The target is a DUF4926 domain-containing protein from Methylobacteriaceae, possibly one domain of it: MPGLFGTVSLRSDHTAWDGERVPAGASGTVVEILKDGEAYVVDIAEPFDTVATVRATELDVVVDNG

The starting binder was an antibody Fv: VH: EVQLVESGGGLVQPGGSLRLSCAASGFTLSSHDTHWVRQAPGKGLEWVSAIAVVRSRIYYADSVKGRFTISRDNSKNTLYLQMNSLRAEDTAVYYCARMDPVYKDSGGYKDVWGQGTLVTVSS VL: DIQMTQSPSSLSASVGDRVTITCQASQDISDDLNWYQQKPGKAPKLLIYDATTLATGVPSRFSGSGSGTDFTFTISSLQPEDIATYYCQQTLTILLTFGQGTKVEIK

This is the structural model for those sequences.
Amino acid sequence: MPGLFGTVSLRSDHTAWDGERVPAGASGTVVEILKDGEAYVVDIAEPFDTVATVRATELDVVVDNG
Amino acid sequence: EVQLVESGGGLVQPGGSLRLSCAASGFTLSSHDTHWVRQAPGKGLEWVSAIAVVRSRIYYADSVKGRFTISRDNSKNTLYLQMNSLRAEDTAVYYCARMDPVYKDSGGYKDVWGQGTLVTVSS
Amino acid sequence: DIQMTQSPSSLSASVGDRVTITCQASQDISDDLNWYQQKPGKAPKLLIYDATTLATGVPSRFSGSGSGTDFTFTISSLQPEDIATYYCQQTLTILLTFGQGTKVEIK
């Protein structure tokens, strides 16, 4: 389980908060932990700057600050 | 004691401008995703715009992009909607609301709405 | 954007009847779905969040079910004070979208 401010990458494509597609392999920082760790708000930096809500099963942990 | 109060609605001609204000009390606006939602007379709810907590990111519905500007003054704990190039289809009651885009904890009620302010765009 | 299709657009029922309203999302939104009640001249009131969880102070005759794309809102025994318009709302994205609304009336 990644902690707050941990670095994660997405295992599959997701819909960003603004409705745009975010591809698998996108990476960013956990900025909020939801539903007791079932989902995460990720501030995505790569491949482009956006935000997505991602379920725990769809994340690969790159850096765990938690 | 948590409250949102809208003001600034009124009658305006097409092409005109209005600025709506939404004063918050009992909580800090910048700690929550905050939204404008409108409702045309006799119609359903339509989301308009938001400022998110995450990097203070700003989002607009396609129907208002380029015409409306959402902003927040943290020192006044007030959310604003600057509406330019107004059209008849912008006629609605405008609500400000605290609604996070995803539920942030497992047990809490997070939803706060103002009473609404009426904007009428008519020649 | 995520489209929310709500059905029916209106209904009329007797006091004590079971009322069912459905909402369908254009994509999987998991349980990120709220139900609102709106009475004339008032702001919407949150009844149910996360598809199934009753908001504080909401009577137990209201319930929600579903996950993914298909959601159901139920009033187990309609009361006169339940005359209102009901909306579903997706909350997966910040571009919050509402269903078209269901007007509920007493016969």

The site combined nonpolar side chains (W17, V31, L34, V51) with charged ones (E32, K35, D43, D49, R55). Target W17, in a loop, was surrounded by heavy V54 and Y59 and light T93 and I94. Heavy R55 paired with target D43, heavy R57 with D43 and D49, heavy K104 with E32, and light D31 and D32 with K35.

Numbering is sequential along each chain, and residues not marked heavy or light are the target's. All structures and binding effects came from computed models, not measurements.

## Heavy 54 and 57, light 92

The first variant combined V to Y at heavy position 54, R to S at heavy 57 and L to M at light 92. The predicted consequence was weaker binding. Heavy V54 had rested against W17 and V31, and heavy R57 had bridged to D43 and D49, while light L92 only grazed the target. The variant could not be placed reliably. Crowding or lost charge pairing may have contributed, but no mutation was tested alone.

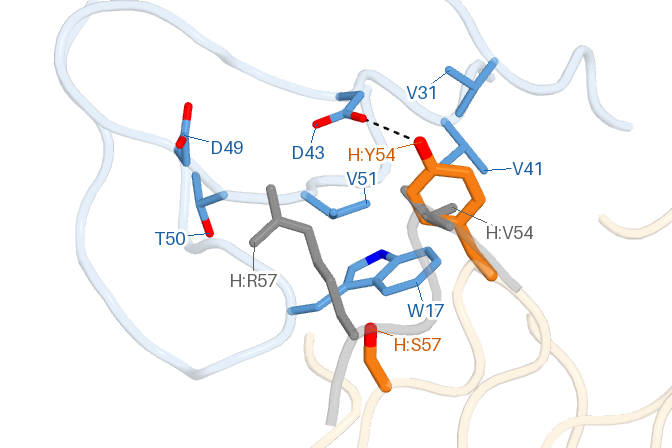
Heavy V54Y and R57S near target W17, V31, D43 and D49, with old side chains gray, new ones orange and target residues blue. Only one of the repeated predictions is pictured each time, with dashes for its possible hydrogen bonds; the text goes by what most predictions agree on, which may be fewer bonds.

## Heavy 59

With Y changed to H at heavy position 59, the complex was predicted to be less stable. The tyrosine in CDR-H2 had lain against W17 and D18. Histidine's smaller, more polar ring may cover them less well, although the modelled arrangement was too uncertain to tell.

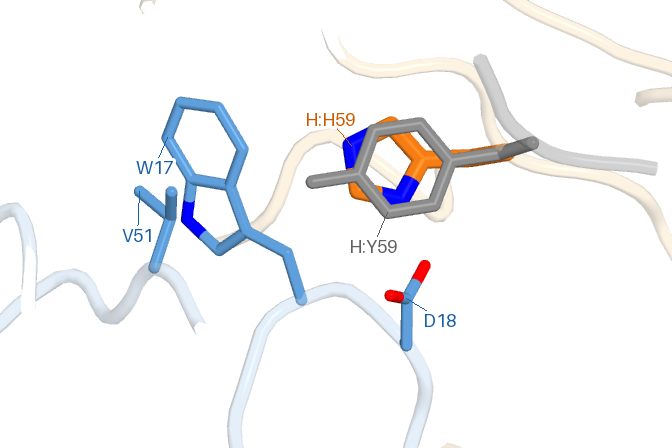
Heavy Y59H with target W17, D18 and V51.

## Light 94

The predicted affinity conferred by I to W at light position 94 trailed that of the starting design. Both residues packed against W17, and tryptophan added a hydrogen bond between the backbones. These contacts did not explain the decline.

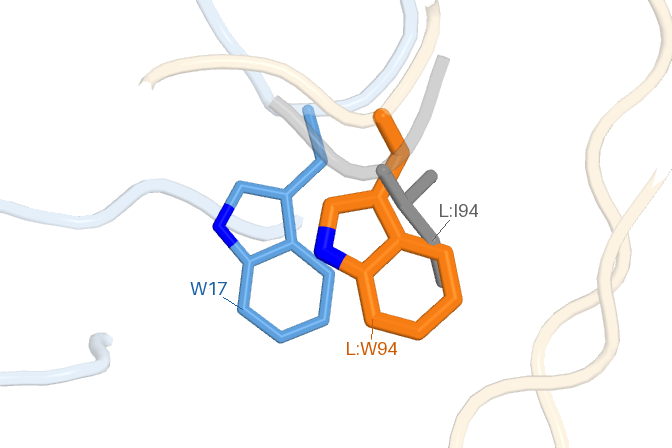
Light I94W with target W17.

## Heavy 101

In the variant with P to I at heavy position 101, the predicted hold on the target was far stronger. Proline in CDR-H3 had made no lasting contact, whereas isoleucine reached W17. Heavy V102 also met V41 and light L92 met T15, although light D31 and D32 lost their salt bridges to K35. Added nonpolar packing probably outweighed that loss. This became the best design so far.

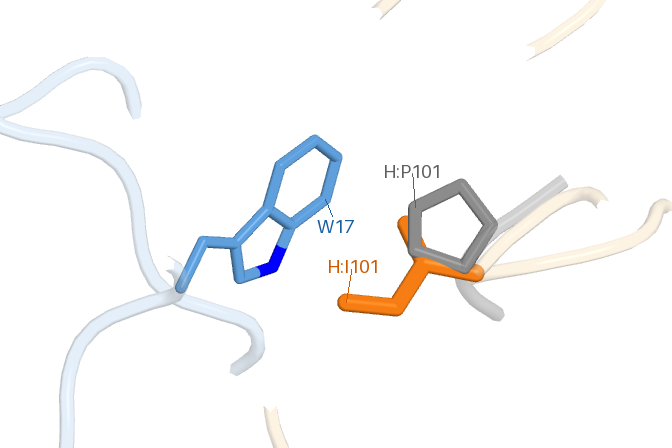
Heavy P101I with target W17.

## Light 92

When L to Y at light position 92 was introduced, predicted binding was greatly weakened. Leucine had packed against T15, but tyrosine only brushed H14, T15 and W17. Heavy R57 also lost T50 and heavy V102 lost T53, suggesting that the ring unsettled the fit in this setting.

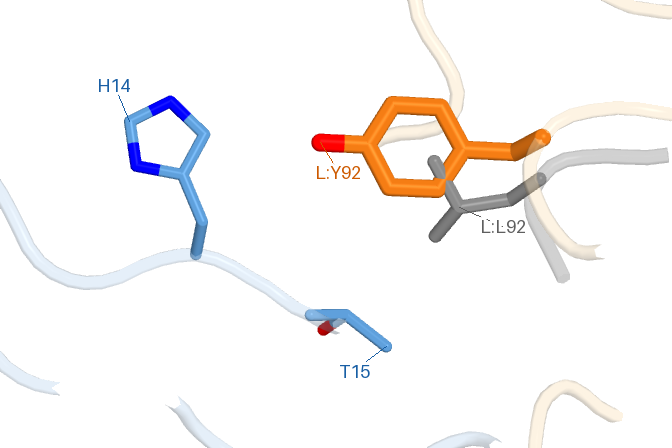
Light L92Y with target H14 and T15.

## Heavy 103

Changing Y to S at heavy position 103 brought much weaker predicted binding. Tyrosine had only skimmed L34 and K35, and serine made no persistent contact. Heavy V102 shifted from T53 to E32, and light L92 left T15. The ring may have helped position CDR-H3.

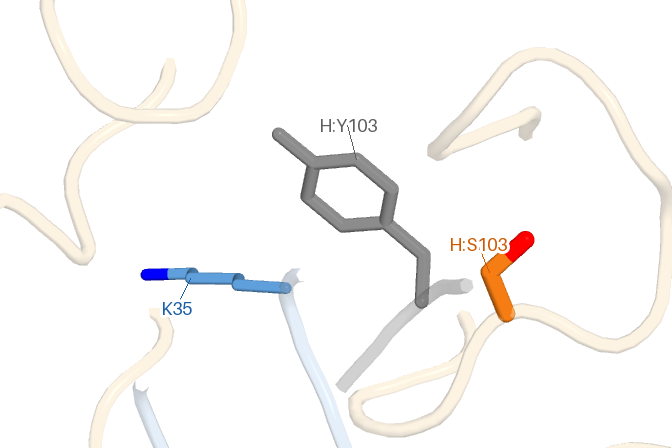
Heavy Y103S with target K35.

## Heavy 105

With D changed to S at heavy position 105, the modelled complex was far less stable. Neither residue touched the target consistently, yet heavy K104 lost its salt bridge to E32, and heavy V102 left V41 and T53. New salt bridges from the light chain did not compensate. The aspartate plausibly supported the loop's shape.

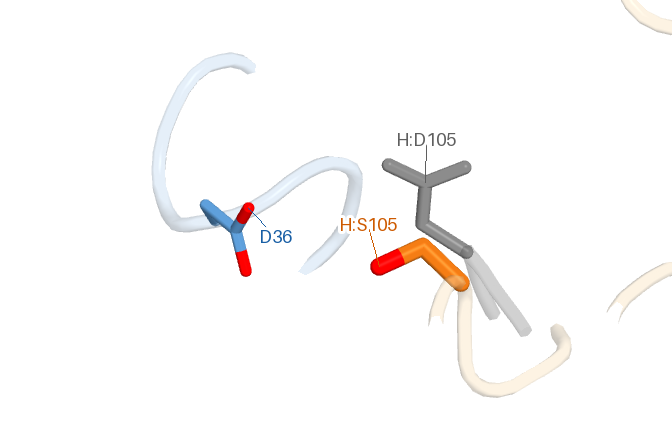
Heavy D105S with target D36.

## Lysine at heavy 101

The predicted affinity conferred by I to K at heavy position 101 fell short of the best design so far. Lysine still lay against W17, but heavy V102 lost V41 and T53. A flexible chain with a charged tip probably seated the loop less well.

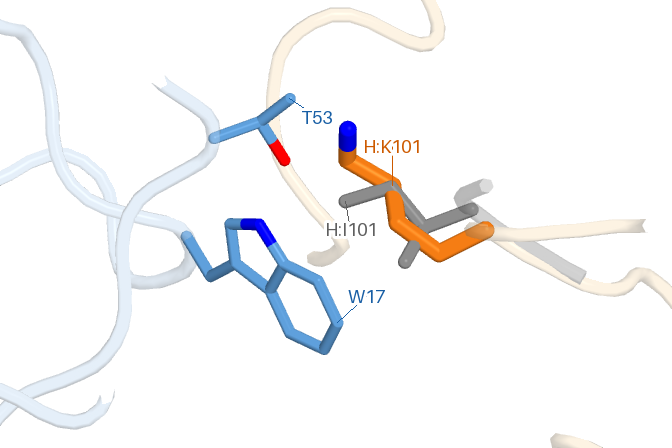
Heavy I101K with target W17 and T53.

## Serine at heavy 101

In the variant with I to S at heavy position 101, the predicted hold was far weaker. Serine gave up W17 and scarcely reached L34. Heavy V102 again left V41 and T53, and heavy K104 lost its pairing with E32. A small polar side chain apparently offered too little packing surface.

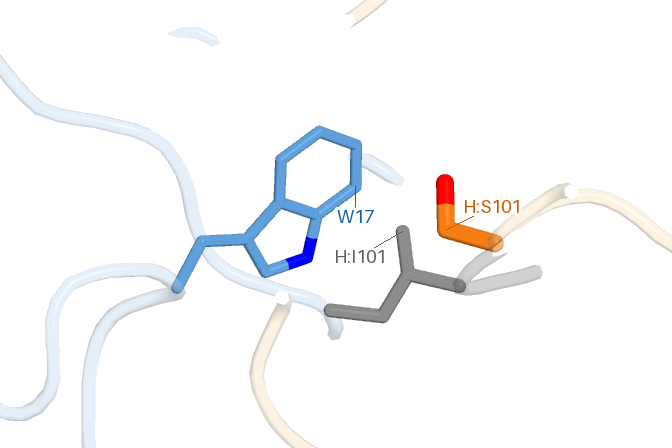
Heavy I101S with target W17.

## Heavy 31, light 92 and 94

When S to D at heavy position 31, L to Y at light 92 and I to M at light 94 were introduced together, predicted binding improved. Heavy 31 stayed out of steady contact. Light Y92 traded the leucine's packing on T15 for a hydrogen bond to the T53 backbone. Light M94 kept the packing and backbone hydrogen bond that isoleucine by then made with W17, and light D31 and D32 regained K35.

No single mutation could be credited, and the tyrosine had been unfavorable alone, so its effect may depend on its neighbors. All three were carried forward.

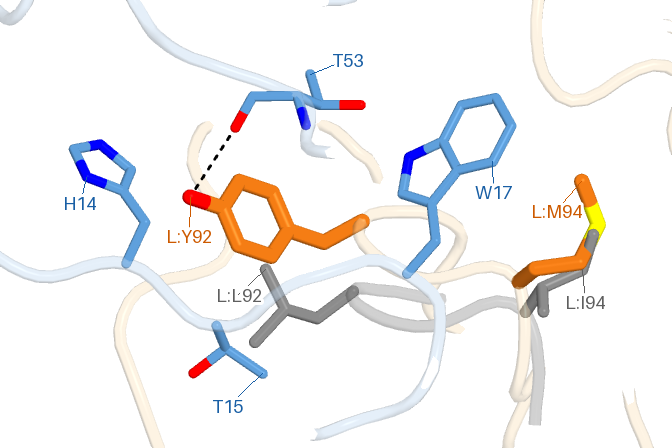
Light L92Y and I94M with target H14, T15, W17 and T53.

## Heavy 102

The predicted consequence of V to A at heavy position 102 was stronger binding. Valine had touched E32 and L34, while alanine kept only L34. However, heavy I101 now reached L34 too, and heavy Y103 packed against K35 and formed a backbone hydrogen bond with it, though light Y92 lost its bond to T53. The smaller side chain seemingly let CDR-H3 settle closer. This became the best design so far.

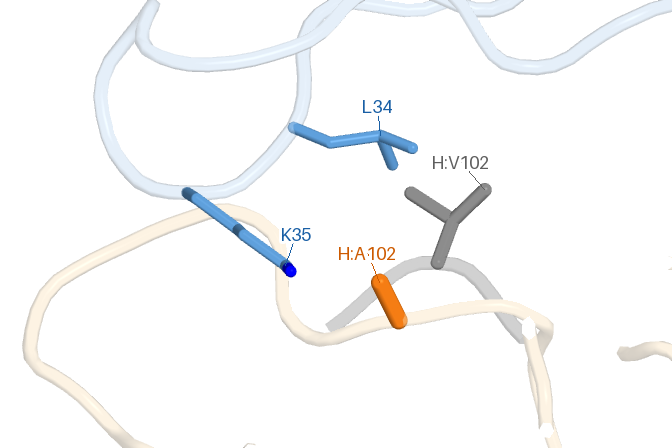
Heavy V102A with target L34 and K35, the old binder laid onto the new pose.

## Valine at light 94

With M changed to V at light position 94, the complex was predicted to be much less stable. Valine still touched W17 but lost the backbone hydrogen bond, and light D31 parted from R55. Isoleucine, also branched, had been able to make that hydrogen bond, so valine's shorter reach was the likelier fault.

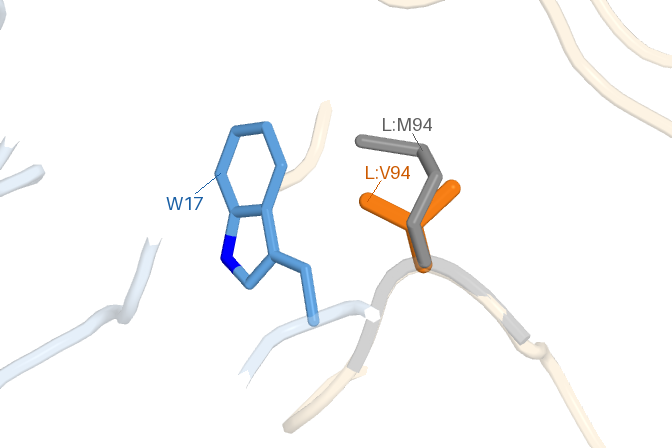
Light M94V with target W17.

## Tyrosine at heavy 101

The predicted affinity conferred by I to Y at heavy position 101 roughly equalled that of the best design so far. Tyrosine kept L34 but left W17, while heavy A102 lost L34 and heavy Y103 lost K35. Light S30 gained packing against R55. The ring apparently supported a different but comparable fit, and isoleucine was retained.

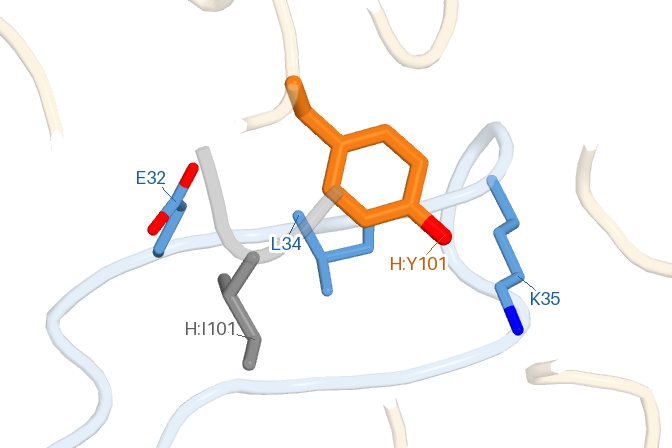
Heavy I101Y with target E32, L34 and K35, the old binder laid onto the new pose.

## Heavy 59 and 104, light 95

In the variant with Y to F at heavy position 59, K to A at heavy 104 and L to D at light 95, the predicted hold was far weaker. Phenylalanine preserved the packing against W17 and D18. Alanine lost the lysine's salt bridge to E32 and its backbone hydrogen bonds with K35 and D36. Aspartate abandoned the leucine's contact with D18, perhaps through repulsion of like charges. The latter two mutations were the likelier causes, but neither was isolated.

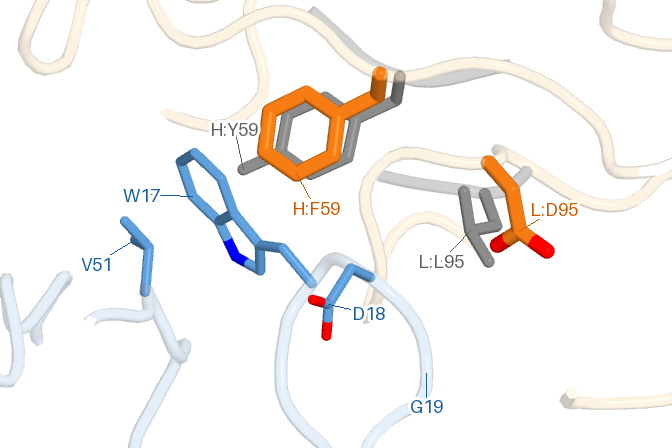
Heavy Y59F and light L95D with target W17, D18, G19 and V51.

## Heavy 57

When R to K at heavy position 57 was introduced, predicted binding was essentially unchanged. Lysine kept the packing against V51 but lost T50 and the salt bridges to D43 and D49. Those pairings thus appeared dispensable, perhaps because a positive charge remained nearby. Arginine was retained.

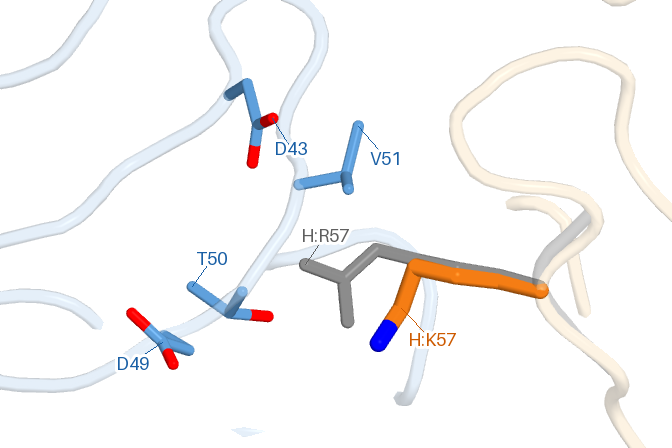
Heavy R57K with target D43, D49, T50 and V51.

## The final design and the target's preferences

The best design overall carried heavy S31D, P101I and V102A with light L92Y and I94M: VH: EVQLVESGGGLVQPGGSLRLSCAASGFTLSDHDTHWVRQAPGKGLEWVSAIAVVRSRIYYADSVKGRFTISRDNSKNTLYLQMNSLRAEDTAVYYCARMDIAYKDSGGYKDVWGQGTLVTVSS VL: DIQMTQSPSSLSASVGDRVTITCQASQDISDDLNWYQQKPGKAPKLLIYDATTLATGVPSRFSGSGSGTDFTFTISSLQPEDIATYYCQQTYTMLLTFGQGTKVEIK

Its interface was modelled with confidence, and it was predicted to bind far better than the starting design.

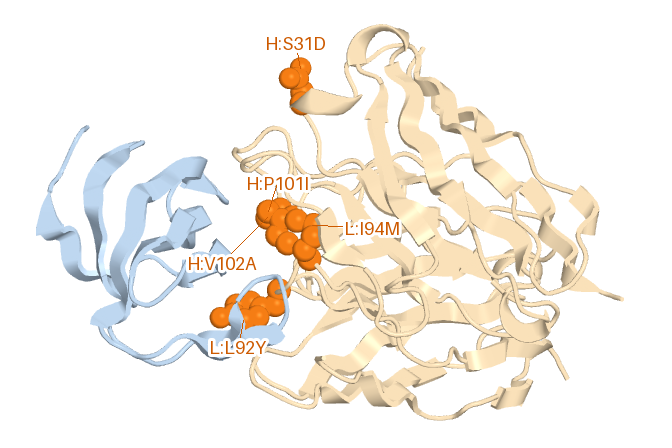
The final complex, with the target pale blue, the binder pale orange and side chains that differ from the start as orange spheres.

The predictions favored nonpolar cover around W17 and L34. That meant a substantial hydrophobic side chain at heavy 101 (isoleucine or tyrosine), a small alanine at heavy 102, and tyrosine over histidine at heavy 59. At light 94, methionine or isoleucine could pack against W17 while hydrogen bonding to its backbone. Heavy Y103 and D105 were worth keeping even when they made little direct contact.

Around this core, the favored models matched charges: heavy K104 with E32, heavy R55 with D43, and light D31, D32 and D50 with K35, though none of these residues was tested alone. Heavy 57 accepted arginine or lysine.

The predictions disfavored serine or lysine at heavy 101, serine at heavy 103 or 105, tryptophan or valine at light 94, and tyrosine at light 92 without its accompanying mutations. Less certainly, they argued against removing heavy K104 or placing an acid beside D18.